# Reading mutations in a minibinder against a DUF1540 protein

The target is a DUF1540 domain-containing protein from Clostridia.

Target sequence: MSGKLSCNAEKCVNNINGLCSANNIHITGDESHSSRETGCETFSPKGLVNAMSNFTNMNLVGQFKQLFSADSIEMSPEIKCEAENCIYNVNELCTASNVQVYGPDARTTRETECETFKEH

Starting binder sequence: SRHLHRKALLKALKRGITPEAFDDKIEKYAPEFAGVDPKVYDQAYEAVHQVFVVYLESRSTDAALKMLDASLDRFSEETQATMLKILELLAQ

Co-folded model of the target and the binder:
């Protein structure tokens, strides 16, 4: 079971009011020792062209449910992660209850990071 | 109110706006919203954007209208007015 994700990479096509509308995300960072060595590979710039290019990974049901939920996260992706050095990583799946992806003004994957990363 | 939003959306959909045209118009007209609270503009943009995503995925005008209605019921009058202006620009 994946935890709840929030993300401040507001220029990502999947970012809707600090939440993520993707069904699945992939965090890079094999052999990472810090958050800065991680990144969200699923990042794509805002725009309808990019949205339609990533259509098959859209959580439309979650988006609709989230419109009617003021006090809970209903729209959150499954989180796969290469950072096996992280205490939350179990077989490349994230087990943290709450995950923060950080990347204000990020325009690329490299400008994002998993802030929740914690080395053993 | 709601009738104006629906009319503008239907007009934009009948024009057959492509994702490229949508993005170009949003960028072109963004300066016209400089006087709008950035949080209000972002909310309005996201709401309109998701309506078009629903339309393009489903190819259903009815699904797009239902998404529009649900969004309008959630947002302030200021956000609703901003959504209308965006829809009208897309419908031009």
């Amino acid at each position: 079971m994946s935890g709840k994700l929030s993300c401040n990479a507001e220029k990502c096509v999947n970012n809707i009011n600090g939440l993520c509308s993707a069904n699945n995300i992939h965090i890079t960072g094999d052999e990472s020792h810090s958050s800065r060595e991680t990144g969200c590979e699923t990042f794509s710039p805002k725009g309808l062209v990019n949205a339609m290019s990533n259509f098959t990974n859209m959580n439309l049901v979650g988006q609709f449910k989230q419109l009617f939920s003021a006090d809970s996260i209903e729209m959150s992706p499954e989180i796969k992660c290469e950072a096996e050095n992280c205490i939350y990583n179990v077989n490349e799946l994230c087990t943290a209850s709450n995950v923060q992806v950080y990347g204000p003004d990020a325009r690329t994957t490299r400008e994002t990071e998993c802030e929740t990363f914690k080395e053993h | 109110s709601r009738h104006l939003h629906r009319k503008a959306l239907l007009k934009a959909l009948k024009r057959g706006i492509t994702p490229e045209a949508f993005d170009d118009k949003i960028e072109k007209y963004a300066p016209e919203f400089a006087g709008v609270d950035p949080k209000v503009y972002d909310q309005a943009y996201e709401a309109v954007h998701q309506v078009f995503v629903v339309y393009l995925e489903s190819r259903s005008t009815d699904a797009a209208l239902k998404m529009l209605d649900a969004s309008l019921d959630r947002f302030s009058e200021e956000t609703q007015a901003t959504m209308l202006k965006i829809l009208e620009l897309l419908a031009q």

All structures and binding effects described here are computed, and however reasonable they look, none has been measured.

## 1. L56V

With L56V, the modelled interaction gets weaker than in the starting design, which remains the baseline. Binder Leu56, in helix 3, rests against target Leu48 and Met52. Valine may be too short to reach them, though the candidate cannot be placed reliably on the target.

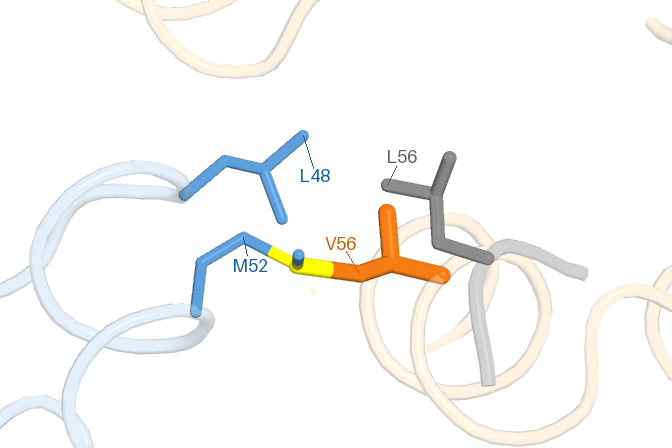
L56V beside target Leu48 and Met52, with the old side chain gray, the new one orange and target residues blue. Each close-up shows one of several predicted models, with close polar atoms joined by dashes; some don't hold up in repeat predictions, and the text doesn't count them.

## 2. R74Q

R74Q leaves predicted binding about the same and is not kept. In helix 4, glutamine does what arginine does, touching target Leu67 and hydrogen bonding to its backbone, so the positive charge seems dispensable. Binder Met67 loses contact with target Phe64 at no evident cost.

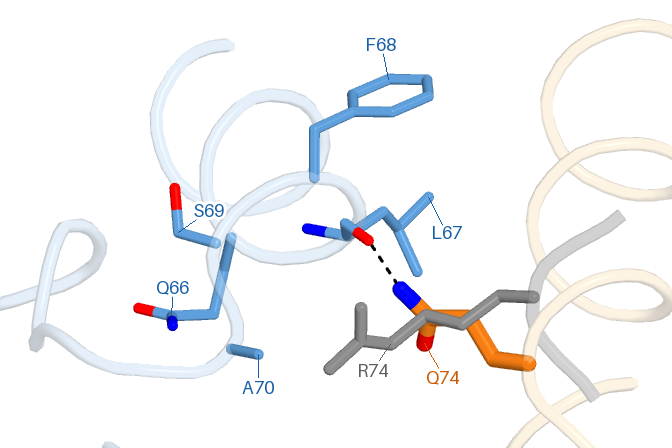
R74Q near target Gln66, Leu67 and Phe68.

## 3. E20F

E20F is predicted to diminish binding sharply. Binder Glu20, in helix 2, lies against target Val49. An aromatic ring might seem a good partner for valine, but no trustworthy complex emerges, and the cause stays unclear.

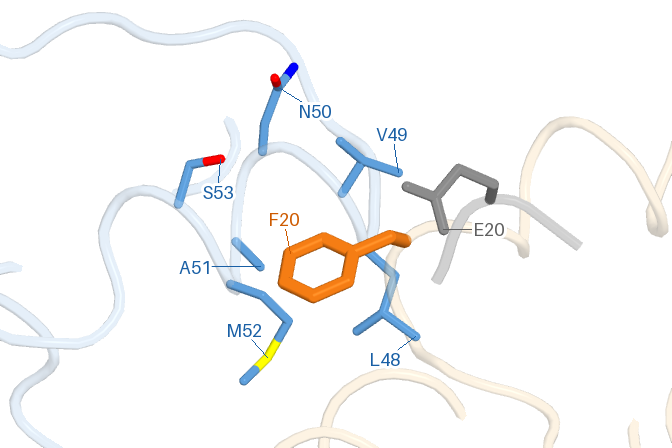
E20F overlaid on the baseline pose, near target Val49 and its neighbors.

## 4. P19F

The modelled interaction gets much weaker with P19F. Binder Pro19, in helix 2, nestles against target Leu48, Val49 and Met52. The candidate's placement is uncertain, but phenylalanine plausibly overfills a space suited to proline's compact ring.

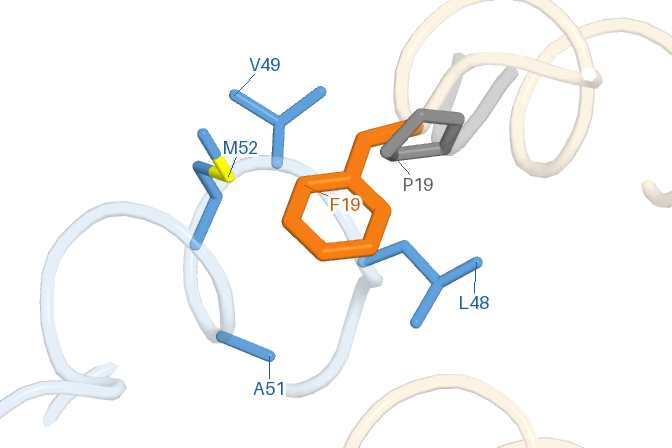
P19F among target Leu48, Val49 and Met52.

## 5. L56R/S71Y/R74K

Together, L56R/S71Y/R74K greatly diminish predicted binding, leaving no dependable pose. Arginine brings charge to the position facing target Leu48 and Met52. Tyrosine adds bulk where serine grazes target Leu67, and lysine replaces the arginine bonded to that residue's backbone. Any of them could contribute.

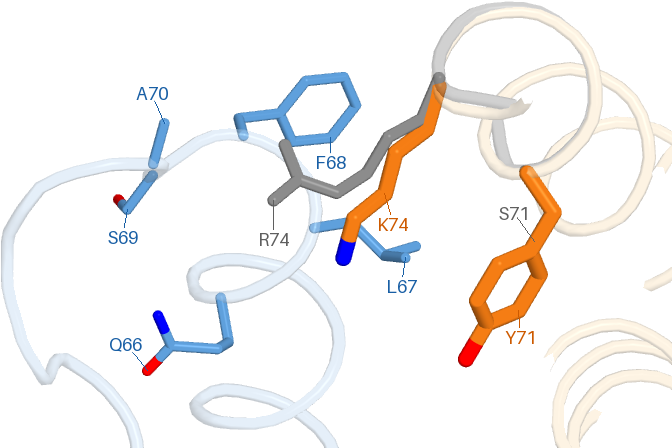
R74K and S71Y overlaid on the baseline pose, near target Leu67 and Phe68.

## 6. F22M

F22M makes the modelled interaction far weaker. Binder Phe22, in helix 2, presses on target Leu48. Methionine is also hydrophobic, so the ring's rigid shape may matter, although the new contacts cannot be established.

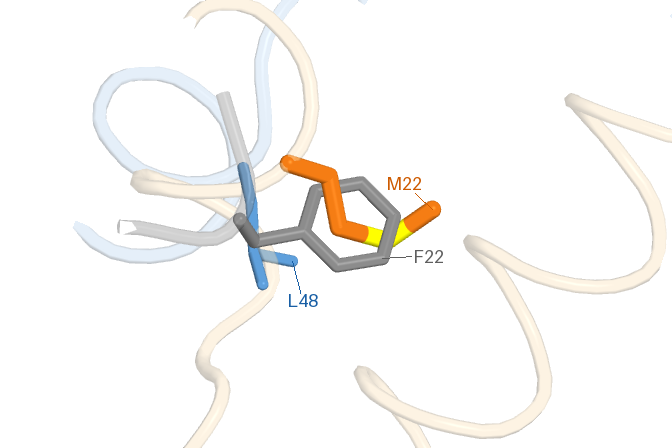
F22M overlaid on the baseline pose, beside target Leu48.

## 7. D23H/F52M/V53I

Predicted binding drops steeply with D23H/F52M/V53I. Binder Asp23 hydrogen bonds to the backbone of target Leu48 and Val49, while binder Phe52 and Val53 touch target Leu48 and Met58, respectively. A carboxylate suits exposed amides at the start of a helix, making its loss a suspect. With three mutations and no reliable structure, that remains a guess.

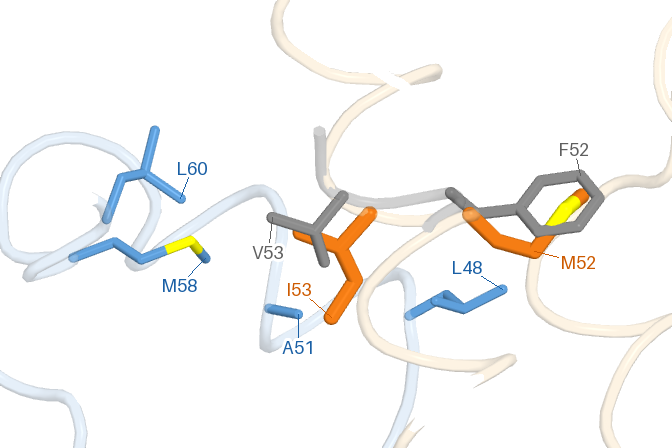
V53I and F52M near target Leu48, Ala51, Met58 and Leu60.

## 8. P19D

P19D is expected to diminish binding greatly, and it yields no convincing complex. Aspartate would put a charge against nonpolar target Leu48, Val49 and Met52. Taken with P19F, this suggests that the position needs proline's compact, nonpolar shape or its backbone constraint.

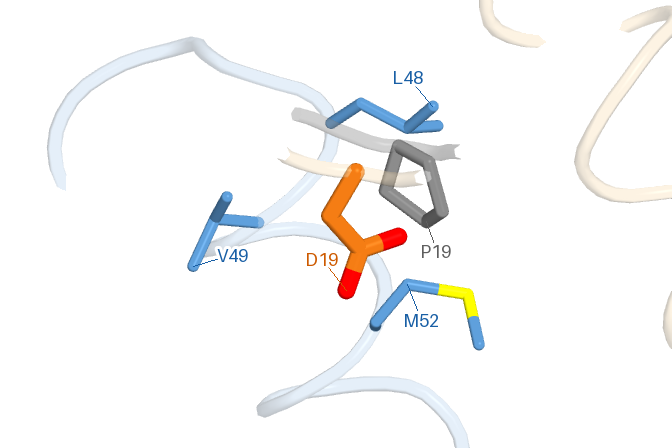
P19D facing target Leu48, Val49 and Met52.

## 9. P19F/E57N/R74Q

With P19F/E57N/R74Q, the modelled interaction gets much weaker and the pose uncertain. P19F alone has a similar effect and R74Q alone is neutral, so losing proline could suffice. The effect of shortening binder Glu57, which lies against target Phe55 and Leu60, cannot be separated out.

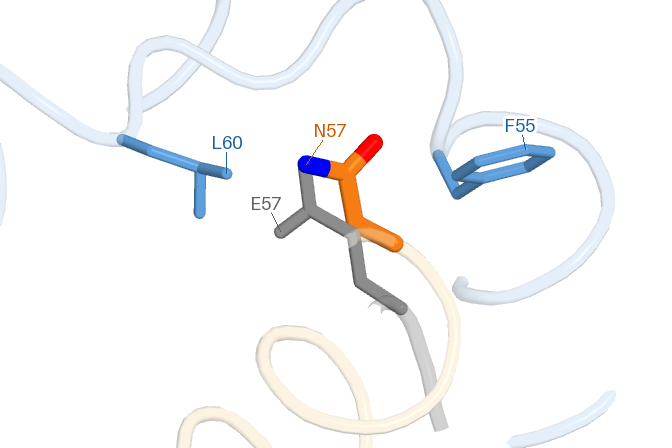
E57N beside target Phe55 and Leu60.

## 10. H3R/H49N/Q50M

H3R/H49N/Q50M is predicted to boost binding greatly and becomes the baseline. In helix 3, binder Gln50 touches target Ile16, whereas Met50 reaches target Gln63 and Phe64, plausibly burying more nonpolar surface. Binder Asn49 keeps histidine's contact with target Leu48. Position 3, in helix 1, has no lasting target contact either way.

Other contacts shift too: binder Glu46 gains target Ile16, binder Val53 trades target Met58 for Phe55, and binder Glu57 trades target Leu60 for Met52. No single mutation can take the credit.

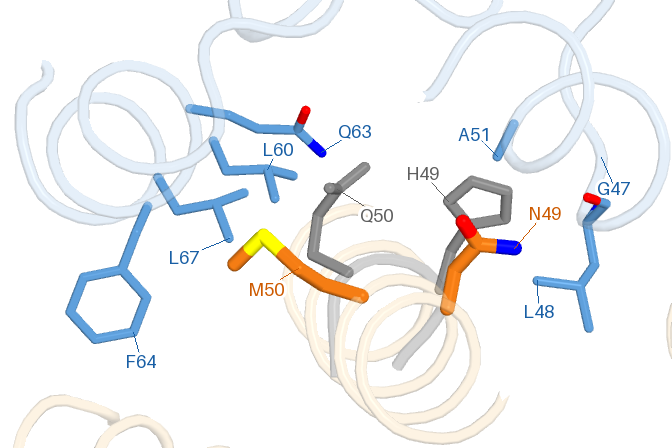
Q50M and H49N near target Leu48, Gln63 and Phe64.

## 11. Q43Y

Against the new baseline, Q43Y weakens the modelled interaction. Binder Gln43, in helix 3, hydrogen bonds to the backbone of target Leu67. Tyrosine only brushes target Asn17 and Leu67, apparently too little to repay the lost bond.

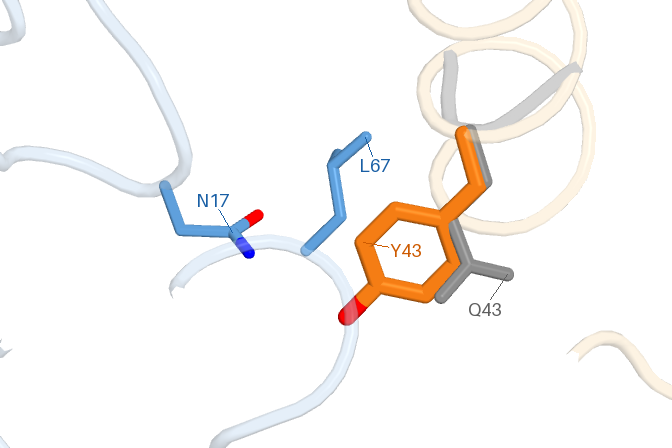
Q43Y near target Asn17 and Leu67.

## 12. M50R

M50R diminishes predicted binding. Arginine hydrogen bonds to target Gln63 and touches target Met58, but gives up methionine's packing against target Gln63 and Phe64. Binder Phe75 also loses target Phe68. Nonpolar packing seems worth more here than an added hydrogen bond.

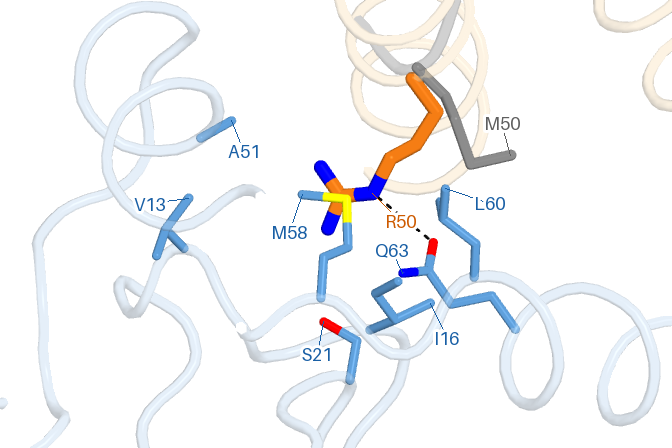
M50R among target Ile16, Met58, Leu60 and Gln63.

## 13. E20L/E46Q/S71D

The modelled interaction gets weaker with E20L/E46Q/S71D. Binder Gln46 keeps target Ile16 but loses target Leu67 and the salt bridge to target Lys46, while binder Leu20 hardly reaches target Val49. The gains apparently fall short: binder Asp71 settles against target Phe64 and Phe68, an awkward setting for a charge, and binder Asp42 pairs with target Lys46.

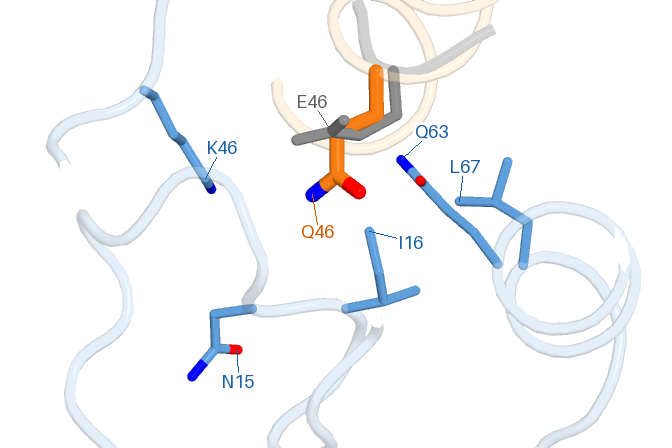
E46Q near target Ile16, Lys46 and Leu67.

## 14. F75W

F75W is predicted to diminish binding severely. Binder Phe75, in a loop, contacts target Leu67 and Phe68, but tryptophan keeps only Leu67. Binder Met50 and Ala70 also lose target Phe64, and binder Glu46 loses target Ile16, suggesting that the larger ring disturbs the surrounding fit.

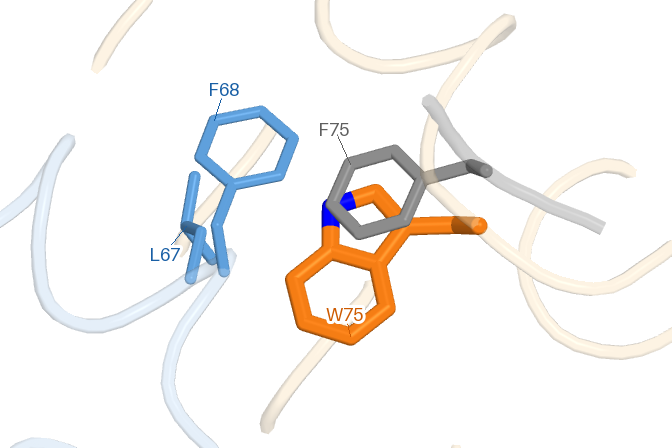
F75W beside target Leu67 and Phe68.

## 15. N49L/L56H/E57Q

Predicted binding holds roughly steady with N49L/L56H/E57Q, and the baseline stays. Binder Leu49 still meets target Leu48, and binder Gln57 still meets target Met52 and Phe55. Binder His56 keeps target Met52 but loses Leu48, so leucine is not essential at 56, at least in this combination.

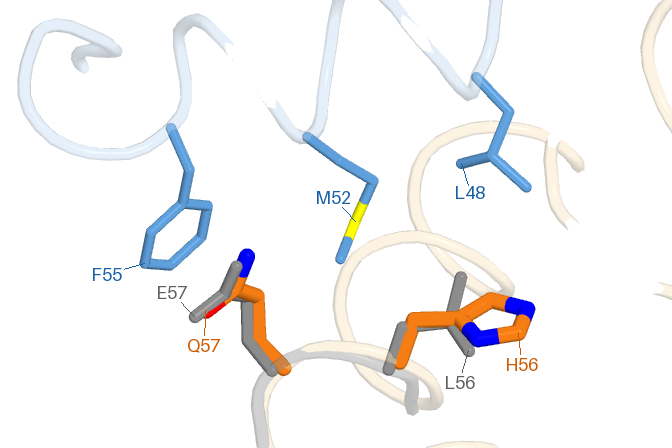
E57Q and L56H near target Leu48, Met52 and Phe55.

## 16. Y45H

Y45H leaves the modelled interaction much weaker. Binder Tyr45, in helix 3, hydrogen bonds to the backbone of target Gly47. Histidine, probably too short, makes no persistent contact. Binder Met50 also slips from target Gln63 and Phe64 to Met58, and a new bond from binder Asn49 to the backbone of target Leu48 does not compensate.

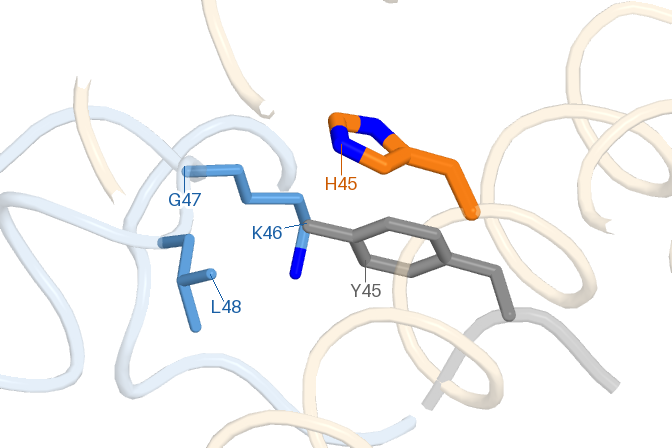
Y45H near target Lys46, Gly47 and Leu48.

## 17. F75M

With F75M, the modelled interaction gets stronger, and the candidate becomes the baseline. Methionine keeps target Phe68 and releases target Leu67. Meanwhile, binder Gln43 gains packing against both, and binder Ser71 against Phe68. In contrast to tryptophan, a slim, flexible side chain may let its neighbors close in.

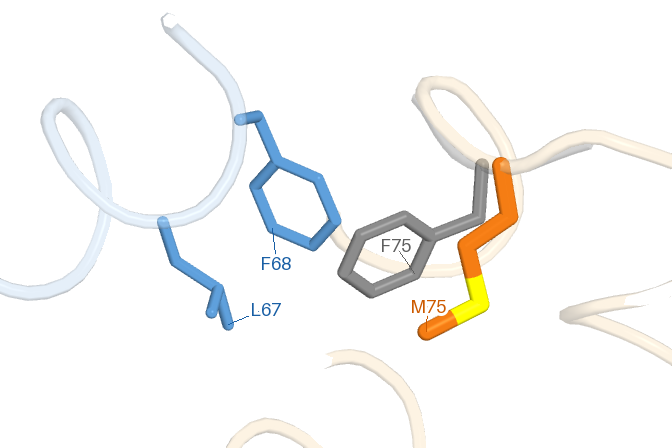
F75M beside target Leu67 and Phe68.

## 18. V53I

V53I has little effect on predicted binding and is not kept. Binder Val53, in helix 3, touches target Met52 and Phe55, and isoleucine adds target Ala51 and Met58. The contacts do not explain why this wider reach brings no gain.

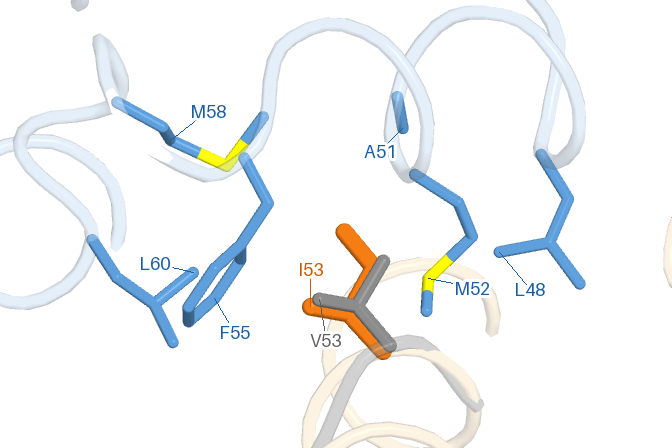
V53I among target Ala51, Met52, Phe55 and Met58.

## The resulting design

The best candidate carries H3R/H49N/Q50M/F75M and is predicted to bind far more strongly than the starting design.

Final sequence: SRRLHRKALLKALKRGITPEAFDDKIEKYAPEFAGVDPKVYDQAYEAVNMVFVVYLESRSTDAALKMLDASLDRMSEETQATMLKILELLAQ

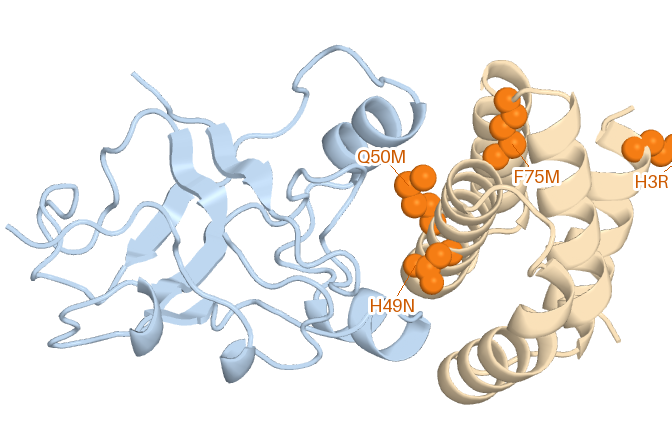
The final complex, with the target pale blue, the binder pale orange and side chains that differ from the start as orange spheres.

## What this target wants from a binder

The predictions favor close-fitting cover of two hydrophobic patches. Around target Leu48, Val49 and Met52, they favor compact Pro19, aromatic Phe22 and leucine over valine at 56 in the binder. Around target Phe64, Leu67 and Phe68, they favor flexible, nonpolar methionines at binder positions 50 and 75.

Polar binder residues anchor this packing. Tyr45 and Gln43 reach the target backbone, and replacing either diminishes predicted binding. Asp23, with its backbone bonds, and Glu46, with its salt bridge to target Lys46, also look worth keeping, though neither is mutated alone. Glu20 is best retained, while binder positions 49, 53, 57 and 74 allow some variation.

The predictions disfavor bulky rings at binder positions 19 and 20, tryptophan at 75, and charge at 19 or 50. Extra contacts alone do not ensure a stronger modelled interaction.